The target is a Pseudomonadota enzyme of the catechol 2,3-dioxygenase-like lactoylglutathione lyase family: MGTHAHDTNGAIAERLASPEEICTRKRDALTKKNCFLEGNEKMFSHVMIGTNDLEKAKAFYDNLLGTLGVPPGIVDRHRIFYRTKTGTFSVTKPIDGKPATFANGGTIGFAATSPEEANAWHASGIANGGTTCEEPPGIRGMGDLKLHCAYLRDPDGNKLCAVYRVPKA

The starting binder is a 119-residue nanobody: QVQLVESGGGLVQAGGTLKLSCAASGSTSGINMMAWYRQAPGKQRELVASIYGNGFKYYADSVKGRFTISKDNAENTLYLRMNSLKPEDTAVYYCKARVIEELEPVGYWGQGTQVTVSS

Predicted starting complex, target first:
């Protein structure tokens, strides 16, 4: 296969060879899985949180995550799965039959692609049974690290954040 | 693949009204969001309003109460009714559609339509 780096997508900057640059061909359907390789590192396979009302949770998360371009959740018995290319977010009724609780101090952050997307996420959550929490949507951090964050609690009290990392100027 | 064609732009006096249209064609069944963006000379393109598959609508603060986004699903046409127009609304307005392809959101853009608001 080609060992030479392929051209970058020239979106913003020419960089070192990216996985996409390396990966175009070869023999086959093995491009994506093959060309790259391995070493595509991911921190999480999935995250699972609890709900006391699966139907209500599905309505909430379908709308909330739809603002981020996530397809509607797939129900499997007592769980709902939201699959993306980078990982899976899941909601479950607890298998022990006891009430779901939220982790005090826990927050699940979702990646947004712009401040407006995070704001739309936040507005959708409030419209669909979520509650705003923390400071209103806006910039956090100073200097080199700026994050546009929006915070919600879902109907079961789980704390959520949508985060956009603002590019350096 | 989705093709988007905007129309309805033009010159209007401050306080006036315009209605923009965006006809979508091609593989439109996977669209999960449509939106209007605008770009004034020398500025970055900014979101004006978006509408999602469940009917939820979001508006930028600068246009809330003055603009209304809507979609005719039978005609696959997105609209933006702009009331109480101000000179700062002058921009090229772009239609965007987001389609989920193989678990990945992909954006398609129209060519834009000019809106000019004179004082």
């Amino acid at each position: 296969m080609g060992t030479h780096a392929h051209d970058t997508n020239g979106a913003i900057a020419e960089r070192l060879a990216s996985p996409e640059e390396i990966c175009t061909r070869k023999r086959d359907a093995l491009t994506k899985k093959n060309c790259f390789l391995e070493g595509n590192e991911k921190m999480f396979s999935h995250v699972m949180i609890g709900t006391n009302d699966l139907e209500k949770a599905k309505a909430f998360y379908d709308n909330l995550l739809g603002t981020l371009g996530v397809p509607p959740g797939i129900v499997d018995r007592h769980r709902i799965f939201y699959r993306t290319k980078t990982g899976t977010f899941s909601v479950t009724k607890p298998i022990d039959g006891k009430p779901a609780t939220f982790a005090n101090g826990g927050t699940i952050g979702f990646a947004a692609t712009s401040p407006e997307e995070a704001n739309a996420w936040h507005a959708s959550g409030i419209a669909n049974g979520g509650t705003t929490c923390e400071e209103p949507p806006g910039i956090r951090g100073m200097g080199d690290l700026k994050l546009h964050c929006a915070y919600l609690r879902d109907p079961d009290g789980n704390k959520l954040c949508a985060v956009y990392r603002v590019p350096k100027a | 693949q989705v093709q988007l064609v905007e129309s309805g732009g033009g010159l209007v006096q401050a306080g006036g009204t315009l209605k923009l249209s965006c006809a979508a064609s091609g593989s439109t069944s996977g669209i999960n969001m449509m939106a209007w963006y605008r770009q004034a000379p020398g500025k970055q393109r900014e979101l004006v309003a978006s509408i999602y598959g469940n009917g939820f609508k979001y508006y930028a603060d600068s246009v809330k109460g003055r603009f209304t986004i809507s979609k005719d699903n039978a005609e696959n046409t997105l609209y933006l009714r702009m009331n109480s127009l101000k000179p700062e609304d002058t921009a090229v307005y772009y239609c965007k559609a987001r389609v989920i392809e193989e678990l990945e959101p992909v954006g398609y853009w129209g060519q834009g339509t000019q809106v000019t608001v004179s004082s």

The site includes two helical stretches of the target, around Asp62 to Leu68 and Glu116 to Ala127, the Gly69 to Pro71 loop, and a strand and loop running from Arg83 to Lys85. The nanobody's CDR2 lies against the helices, while CDR3 reaches Glu117, Gly69, Thr84 and Lys85. Numbering is sequential along each chain and follows no antibody scheme.

All structures and binding outcomes here are computed, not measured. Each round mutates the best design so far, called the reference, and is compared with it.

## Round 1: position 54

In the binder's CDR2, asparagine 54 goes to threonine. The asparagine rests against the target's Asn63 and hydrogen-bonds to it.

The mutation is predicted to be advantageous and enters the reference. Thr54 makes the same contacts, so they do not explain the gain, though its branched, less flexible side chain may be easier to hold in place.

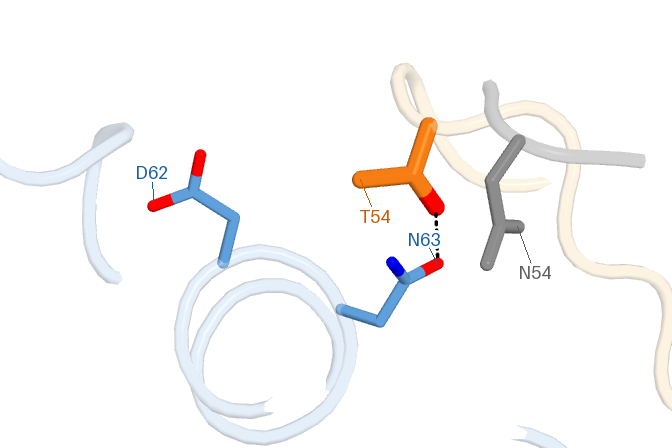
Asparagine 54 to threonine beside target Asp62 and Asn63, with the old side chain gray, the new one orange and target residues blue. Throughout, dashed lines are the polar contacts of just the one model drawn; the text goes by what most predictions agree on, which may be fewer bonds.

## Round 2: positions 54 and 103

Threonine 54 returns to asparagine, giving up the side chain now bonded to target Asn63, and leucine 103 goes to glycine. The leucine, in CDR3, lies against target Arg83, Thr84 and Lys85.

This variant scores far below the reference. Asn54 keeps the hydrogen bond, but Gly103 has no lasting contact and the binder shifts. Losing the leucine's packing probably adds to the cost of undoing round 1.

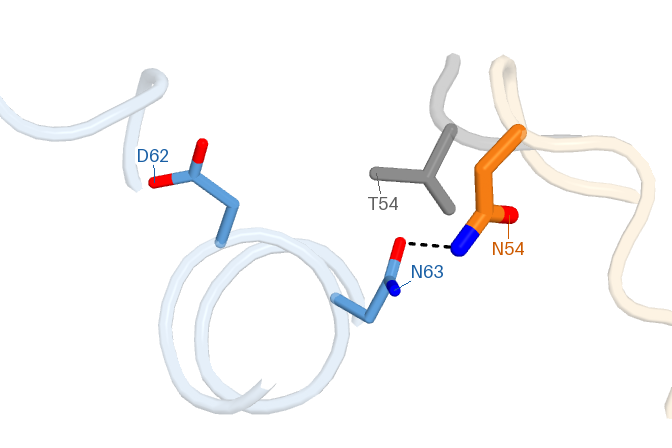
Threonine 54 to asparagine, with target Asp62 and Asn63.

## Round 3: positions 52 and 56

Two CDR2 rings trade identities: tyrosine 52 to phenylalanine and phenylalanine 56 to tyrosine. Tyr52 touches target Thr67, and Phe56 covers Ala123, Ser124 and Ala127.

The pair is predicted to be severely damaging, and the binder cannot be placed reliably. Only a hydroxyl is removed from one ring and added to the other. The alanine-rich patch may suit a polar group poorly, but either mutation could be responsible.

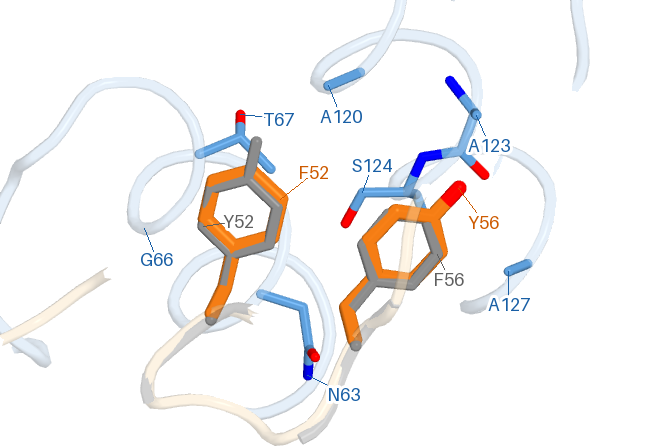
Tyrosine 52 to phenylalanine and phenylalanine 56 to tyrosine, overlaid on the reference pose near target Thr67, Ala123, Ser124 and Ala127.

## Round 4: positions 52 and 96

Tyrosine 52 goes to aspartate, replacing the ring on target Thr67. In CDR3, lysine 96, which has no steady contact with the target, goes to arginine.

The result scores far below the reference and yields no trustworthy pose. A short, charged side chain is plausibly a poor substitute for the ring's packing surface, although Arg96 could also disturb the binder itself.

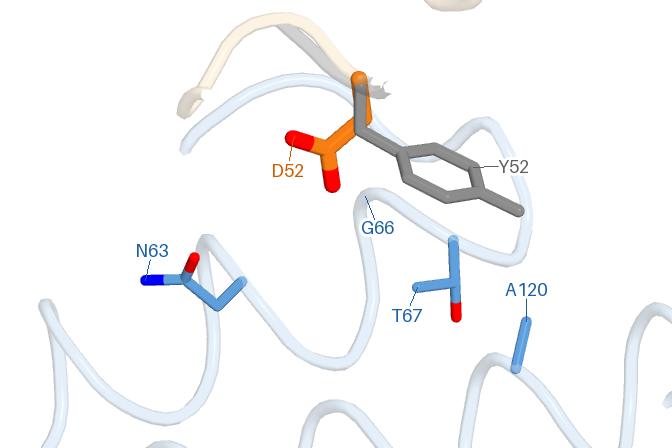
Tyrosine 52 to aspartate, overlaid on the reference pose near target Asn63, Gly66, Thr67 and Ala120.

## Round 5: positions 56 and 107

The mutations are phenylalanine 56 to asparagine and, in CDR3, glycine 107 to alanine. Phe56 sits on target Ala123, Ser124 and Ala127, while Gly107 makes no regular contact.

Together they are predicted to be highly damaging, leaving the binding position uncertain. A small amide would cover this largely nonpolar patch less well than a ring, and alanine may restrict the CDR3 backbone.

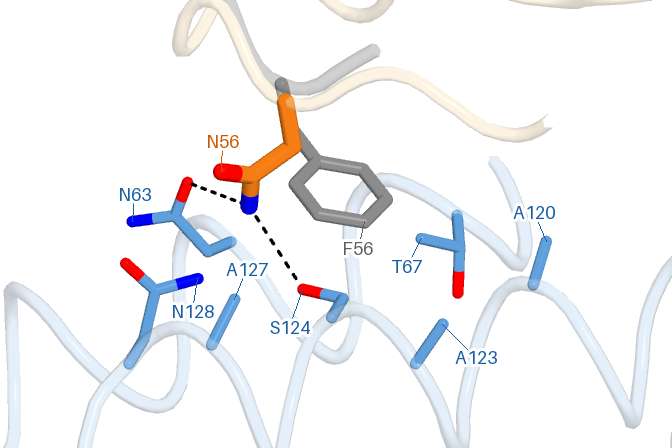
Phenylalanine 56 to asparagine, with target residues including Ala123, Ser124 and Ala127.

## Round 6: positions 32 and 105

In CDR1, asparagine 32 goes to serine, and in CDR3, proline 105 goes to lysine. Asn32 only grazes target Gly66, Gly69 and Val70, and Pro105 has no stable contact.

The variant scores below the reference. Ser32 brushes Gly69, while Lys105 touches Leu68, hydrogen-bonds to its backbone and forms a salt bridge with Glu117. However, the binder moves and its Leu103 leaves Thr84. The new polar contacts may not repay that rearrangement or the loss of proline's rigidity.

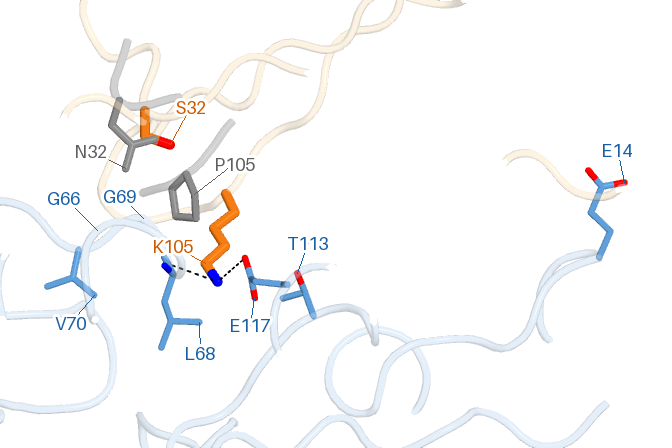
Asparagine 32 to serine and proline 105 to lysine, with target residues including Leu68, Gly69 and Glu117.

## Round 7: positions 104 and 107

Glutamate 104 goes to isoleucine and glycine 107 to alanine. Neither CDR3 residue touches the target consistently in the reference.

The prediction is that the pair is strongly damaging. Ile104 leans on target Lys85, Ala107 stays out of contact, and the pose changes. Removing a negative charge near a lysine may be costly. Ala107 is also suspect, since it appears in round 5 too, but it is never tested alone.

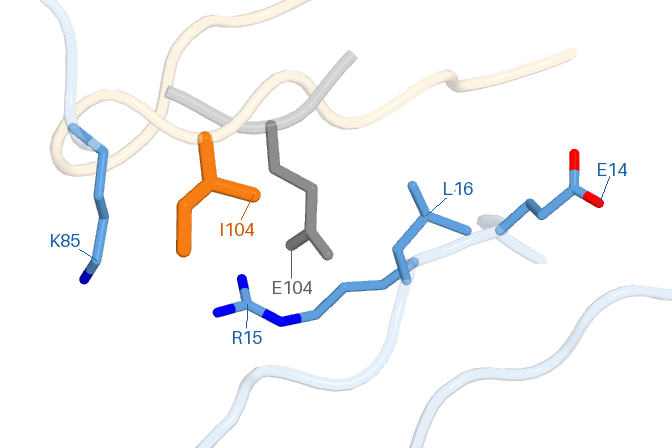
Glutamate 104 to isoleucine, with target Glu14, Arg15, Leu16 and Lys85.

## Round 8: positions 54 and 100

Threonine 54 goes to leucine and, in CDR3, isoleucine 100 goes to tryptophan. Thr54 hydrogen-bonds to target Asn63, and Ile100 touches only Gly69.

Scoring above the reference, this design replaces it. Leu54 gives up the hydrogen bond but contacts both Asp62 and Asn63, and Trp100 spreads across Gly69, Val70, Pro71 and Thr84. In the adjusted pose, the binder's Asn32 hydrogen-bonds to the Gly69 backbone, Leu103 forms a backbone-to-backbone hydrogen bond with Lys85, and Glu104 meets that lysine. Broader packing is a likely reason for the gain, though the two mutations' shares are unknown.

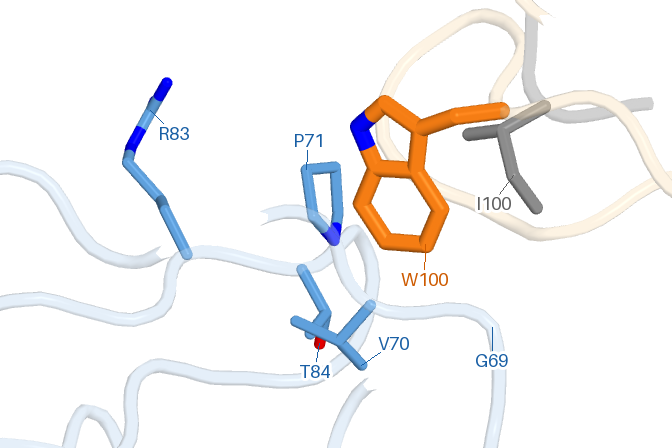
Isoleucine 100 to tryptophan, with target Gly69, Val70, Pro71, Arg83 and Thr84.

## Round 9: positions 98 and 103

In CDR3, arginine 98 goes to lysine and leucine 103 to glutamate. Arg98 forms a salt bridge with target Glu117, touches Gly69 and hydrogen-bonds to the backbone of Gly66 and Thr67. Leu103 rests on Thr84 and Lys85, with a backbone bond to the latter.

The combination is predicted to be advantageous, and both mutations carry forward. Lys98 keeps only the salt bridge, Glu103 preserves the leucine's contacts, and the binder's Pro105 settles on Gly69. These contacts do not readily explain the gain. A negative charge near Arg83 and Lys85 may help, although Glu103 shows no salt bridge.

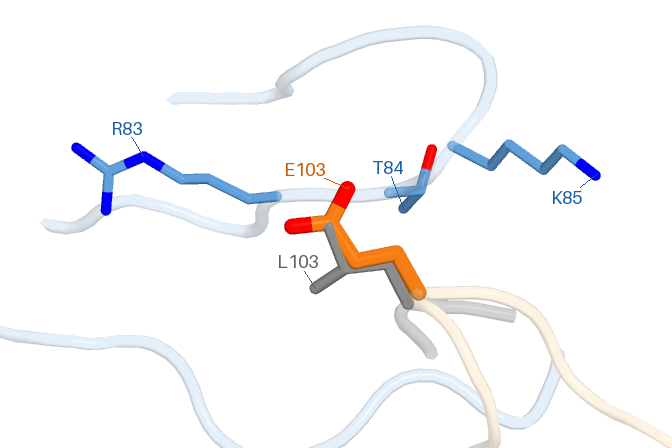
Leucine 103 to glutamate, with target Arg83, Thr84 and Lys85.

## Round 10: positions 100 and 104

Tryptophan 100 goes to histidine and glutamate 104 to aspartate. Trp100 spans target Gly69 to Pro71 and Thr84, while Glu104 now has a salt bridge with Lys85.

This design scores far below the reference. His100 reaches only Pro71, and Asp104 has no lasting contact. The binder's Glu103 loses Thr84 and its backbone bond, and Pro105 leaves Gly69. Both replacements are smaller, which suggests that an aromatic ring or an acid needs enough reach to be useful here.

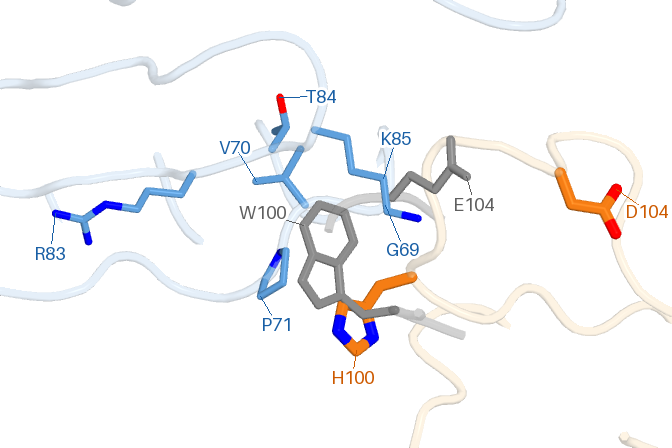
Tryptophan 100 to histidine and glutamate 104 to aspartate, with target Gly69 to Pro71 and Arg83 to Lys85.

## Round 11: positions 52 and 105

Tyrosine 52 and proline 105 both go to valine. The tyrosine touches target Thr67 and the proline Gly69.

The outcome is predicted to be very damaging. Val52 contacts Gly66 and Thr67, and Val105 still meets Gly69. The binder shifts, with Lys98 regaining contacts at Thr67 and Gly69 while Trp100 slips off Gly69. The contacts alone do not account for so large a drop; the original rings may help set the pose.

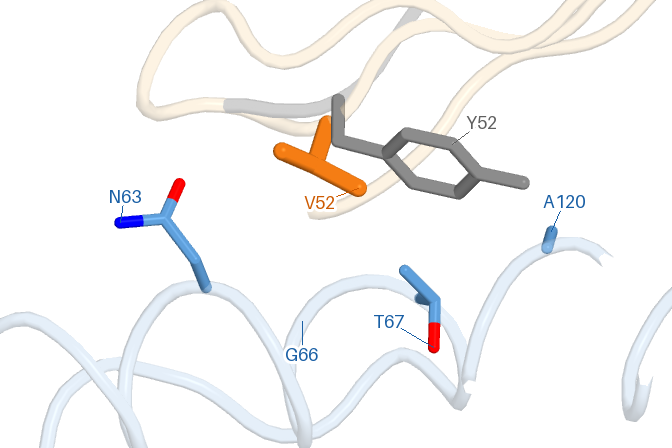
Tyrosine 52 to valine, with target Asn63, Gly66, Thr67 and Ala120.

## Round 12: positions 58 and 104

In CDR2, tyrosine 58 goes to serine, alongside glutamate 104 to methionine. Tyr58 lies over target Asn119, Ala120 and Ala123, and Glu104 pairs with Lys85.

The variant falls far below the reference in score, with no dependable pose. Serine offers little surface to the helix and methionine cannot form a salt bridge, so either loss could matter.

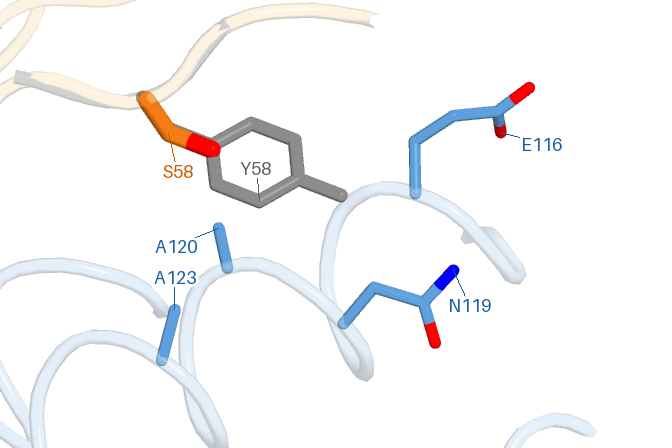
Tyrosine 58 to serine, overlaid on the reference pose near target Glu116, Asn119, Ala120 and Ala123.

## Round 13: positions 98 and 103

Lysine 98 goes to tyrosine and glutamate 103 to proline. Lys98 pairs with target Glu117, while Glu103 touches Thr84 and bonds backbone to backbone with Lys85.

These mutations are predicted to be deeply damaging, and no reliable complex emerges. Tyrosine removes the positive charge facing Glu117. Proline lacks a backbone NH and constrains the loop, which could disrupt the pairing with Lys85.

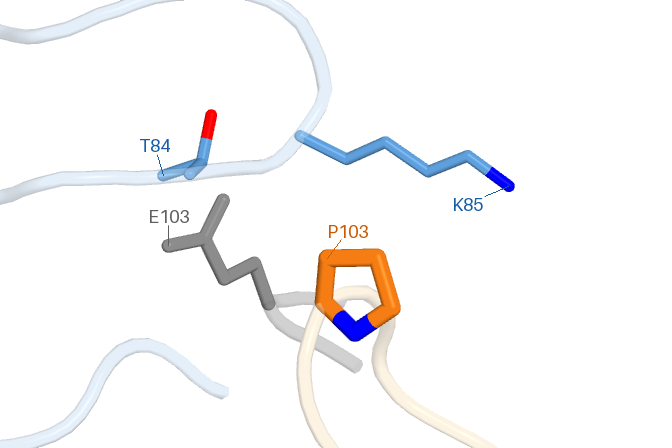
Glutamate 103 to proline, overlaid on the reference pose near target Thr84 and Lys85.

## Round 14: positions 32 and 56

Asparagine 32 goes to phenylalanine and phenylalanine 56 to isoleucine. Asn32 hydrogen-bonds to the backbone of target Gly69, and Phe56 covers Ala123, Ser124 and Ala127.

The design scores far below the reference, and its placement is unresolved. Phe32 cannot make the side-chain hydrogen bond and may crowd the loop. Ile56 is nonpolar but may fit the helix less well than a flat ring.

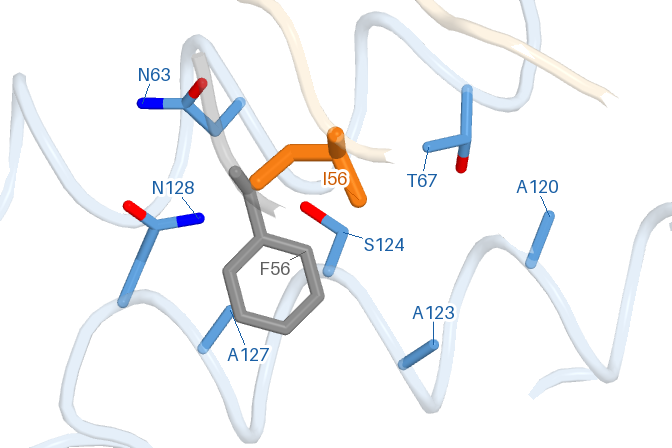
Phenylalanine 56 to isoleucine, with target residues including Ala123, Ser124 and Ala127.

## Round 15: positions 100 and 102

In CDR3, tryptophan 100 goes to threonine and glutamate 102 to aspartate. Trp100 covers target Gly69 to Pro71 and Thr84, whereas Glu102 just skims Lys85.

The pair is predicted to be heavily damaging. Neither new residue holds a contact, the binder moves, and Glu103 and Pro105 suffer the same losses as in round 10. That echo suggests the large indole helps seat the rest of CDR3.

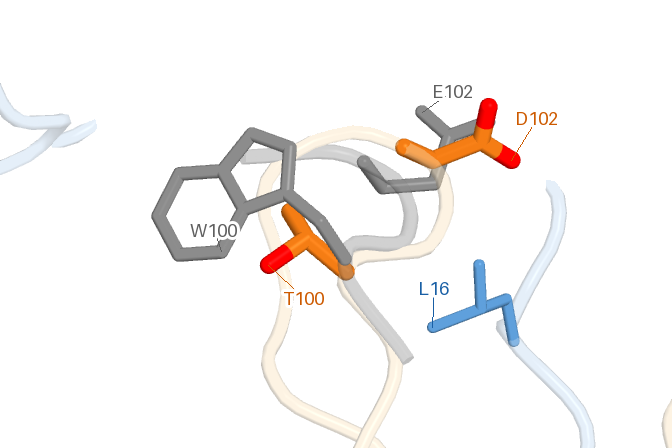
Tryptophan 100 to threonine and glutamate 102 to aspartate, with the old binder overlaid on the new pose and target Leu16 drawn.

## The design and its target

The best design is that of round 9: QVQLVESGGGLVQAGGTLKLSCAASGSTSGINMMAWYRQAPGKQRELVASIYGLGFKYYADSVKGRFTISKDNAENTLYLRMNSLKPEDTAVYYCKAKVWEEEEPVGYWGQGTQVTVSS

It differs from the start by asparagine 54 to leucine, arginine 98 to lysine, isoleucine 100 to tryptophan and leucine 103 to glutamate. It scores far above the start, with a confidently predicted interface.

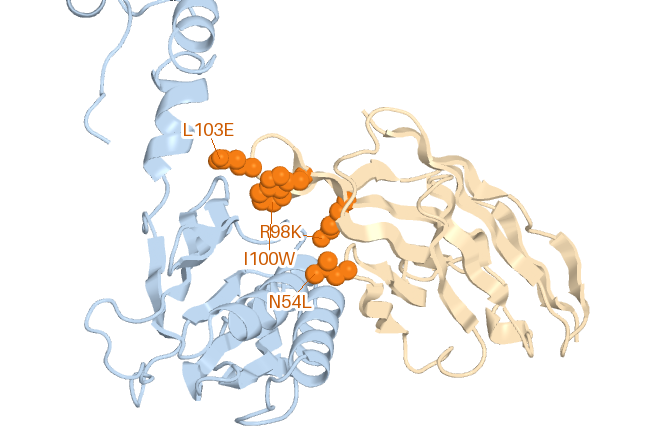
The final complex, with the target pale blue, the binder pale orange and side chains that differ from the start as orange spheres.

Against the target's helices, the predictions favor an aromatic face on the binder: Tyr52 on Thr67, Phe56 on Ala123 to Ala127, and Tyr58 on Asn119 to Ala123. Leu54 suits Asp62 and Asn63 without a hydrogen bond. At the Gly69 to Pro71 loop, they favor a broad ring at binder position 100, flanked by Asn32 and Pro105. They also favor complementary charges, with Lys98 facing target Glu117 and Glu104 facing Lys85, and a residue at 103 that can pack on Thr84 and pair with the Lys85 backbone.

The predictions argue against replacing the CDR2 aromatics, shrinking Trp100, shortening or neutralizing Glu104, and putting glycine or proline at 103. Each of these changes comes paired with another mutation, so the case against any single one remains an inference.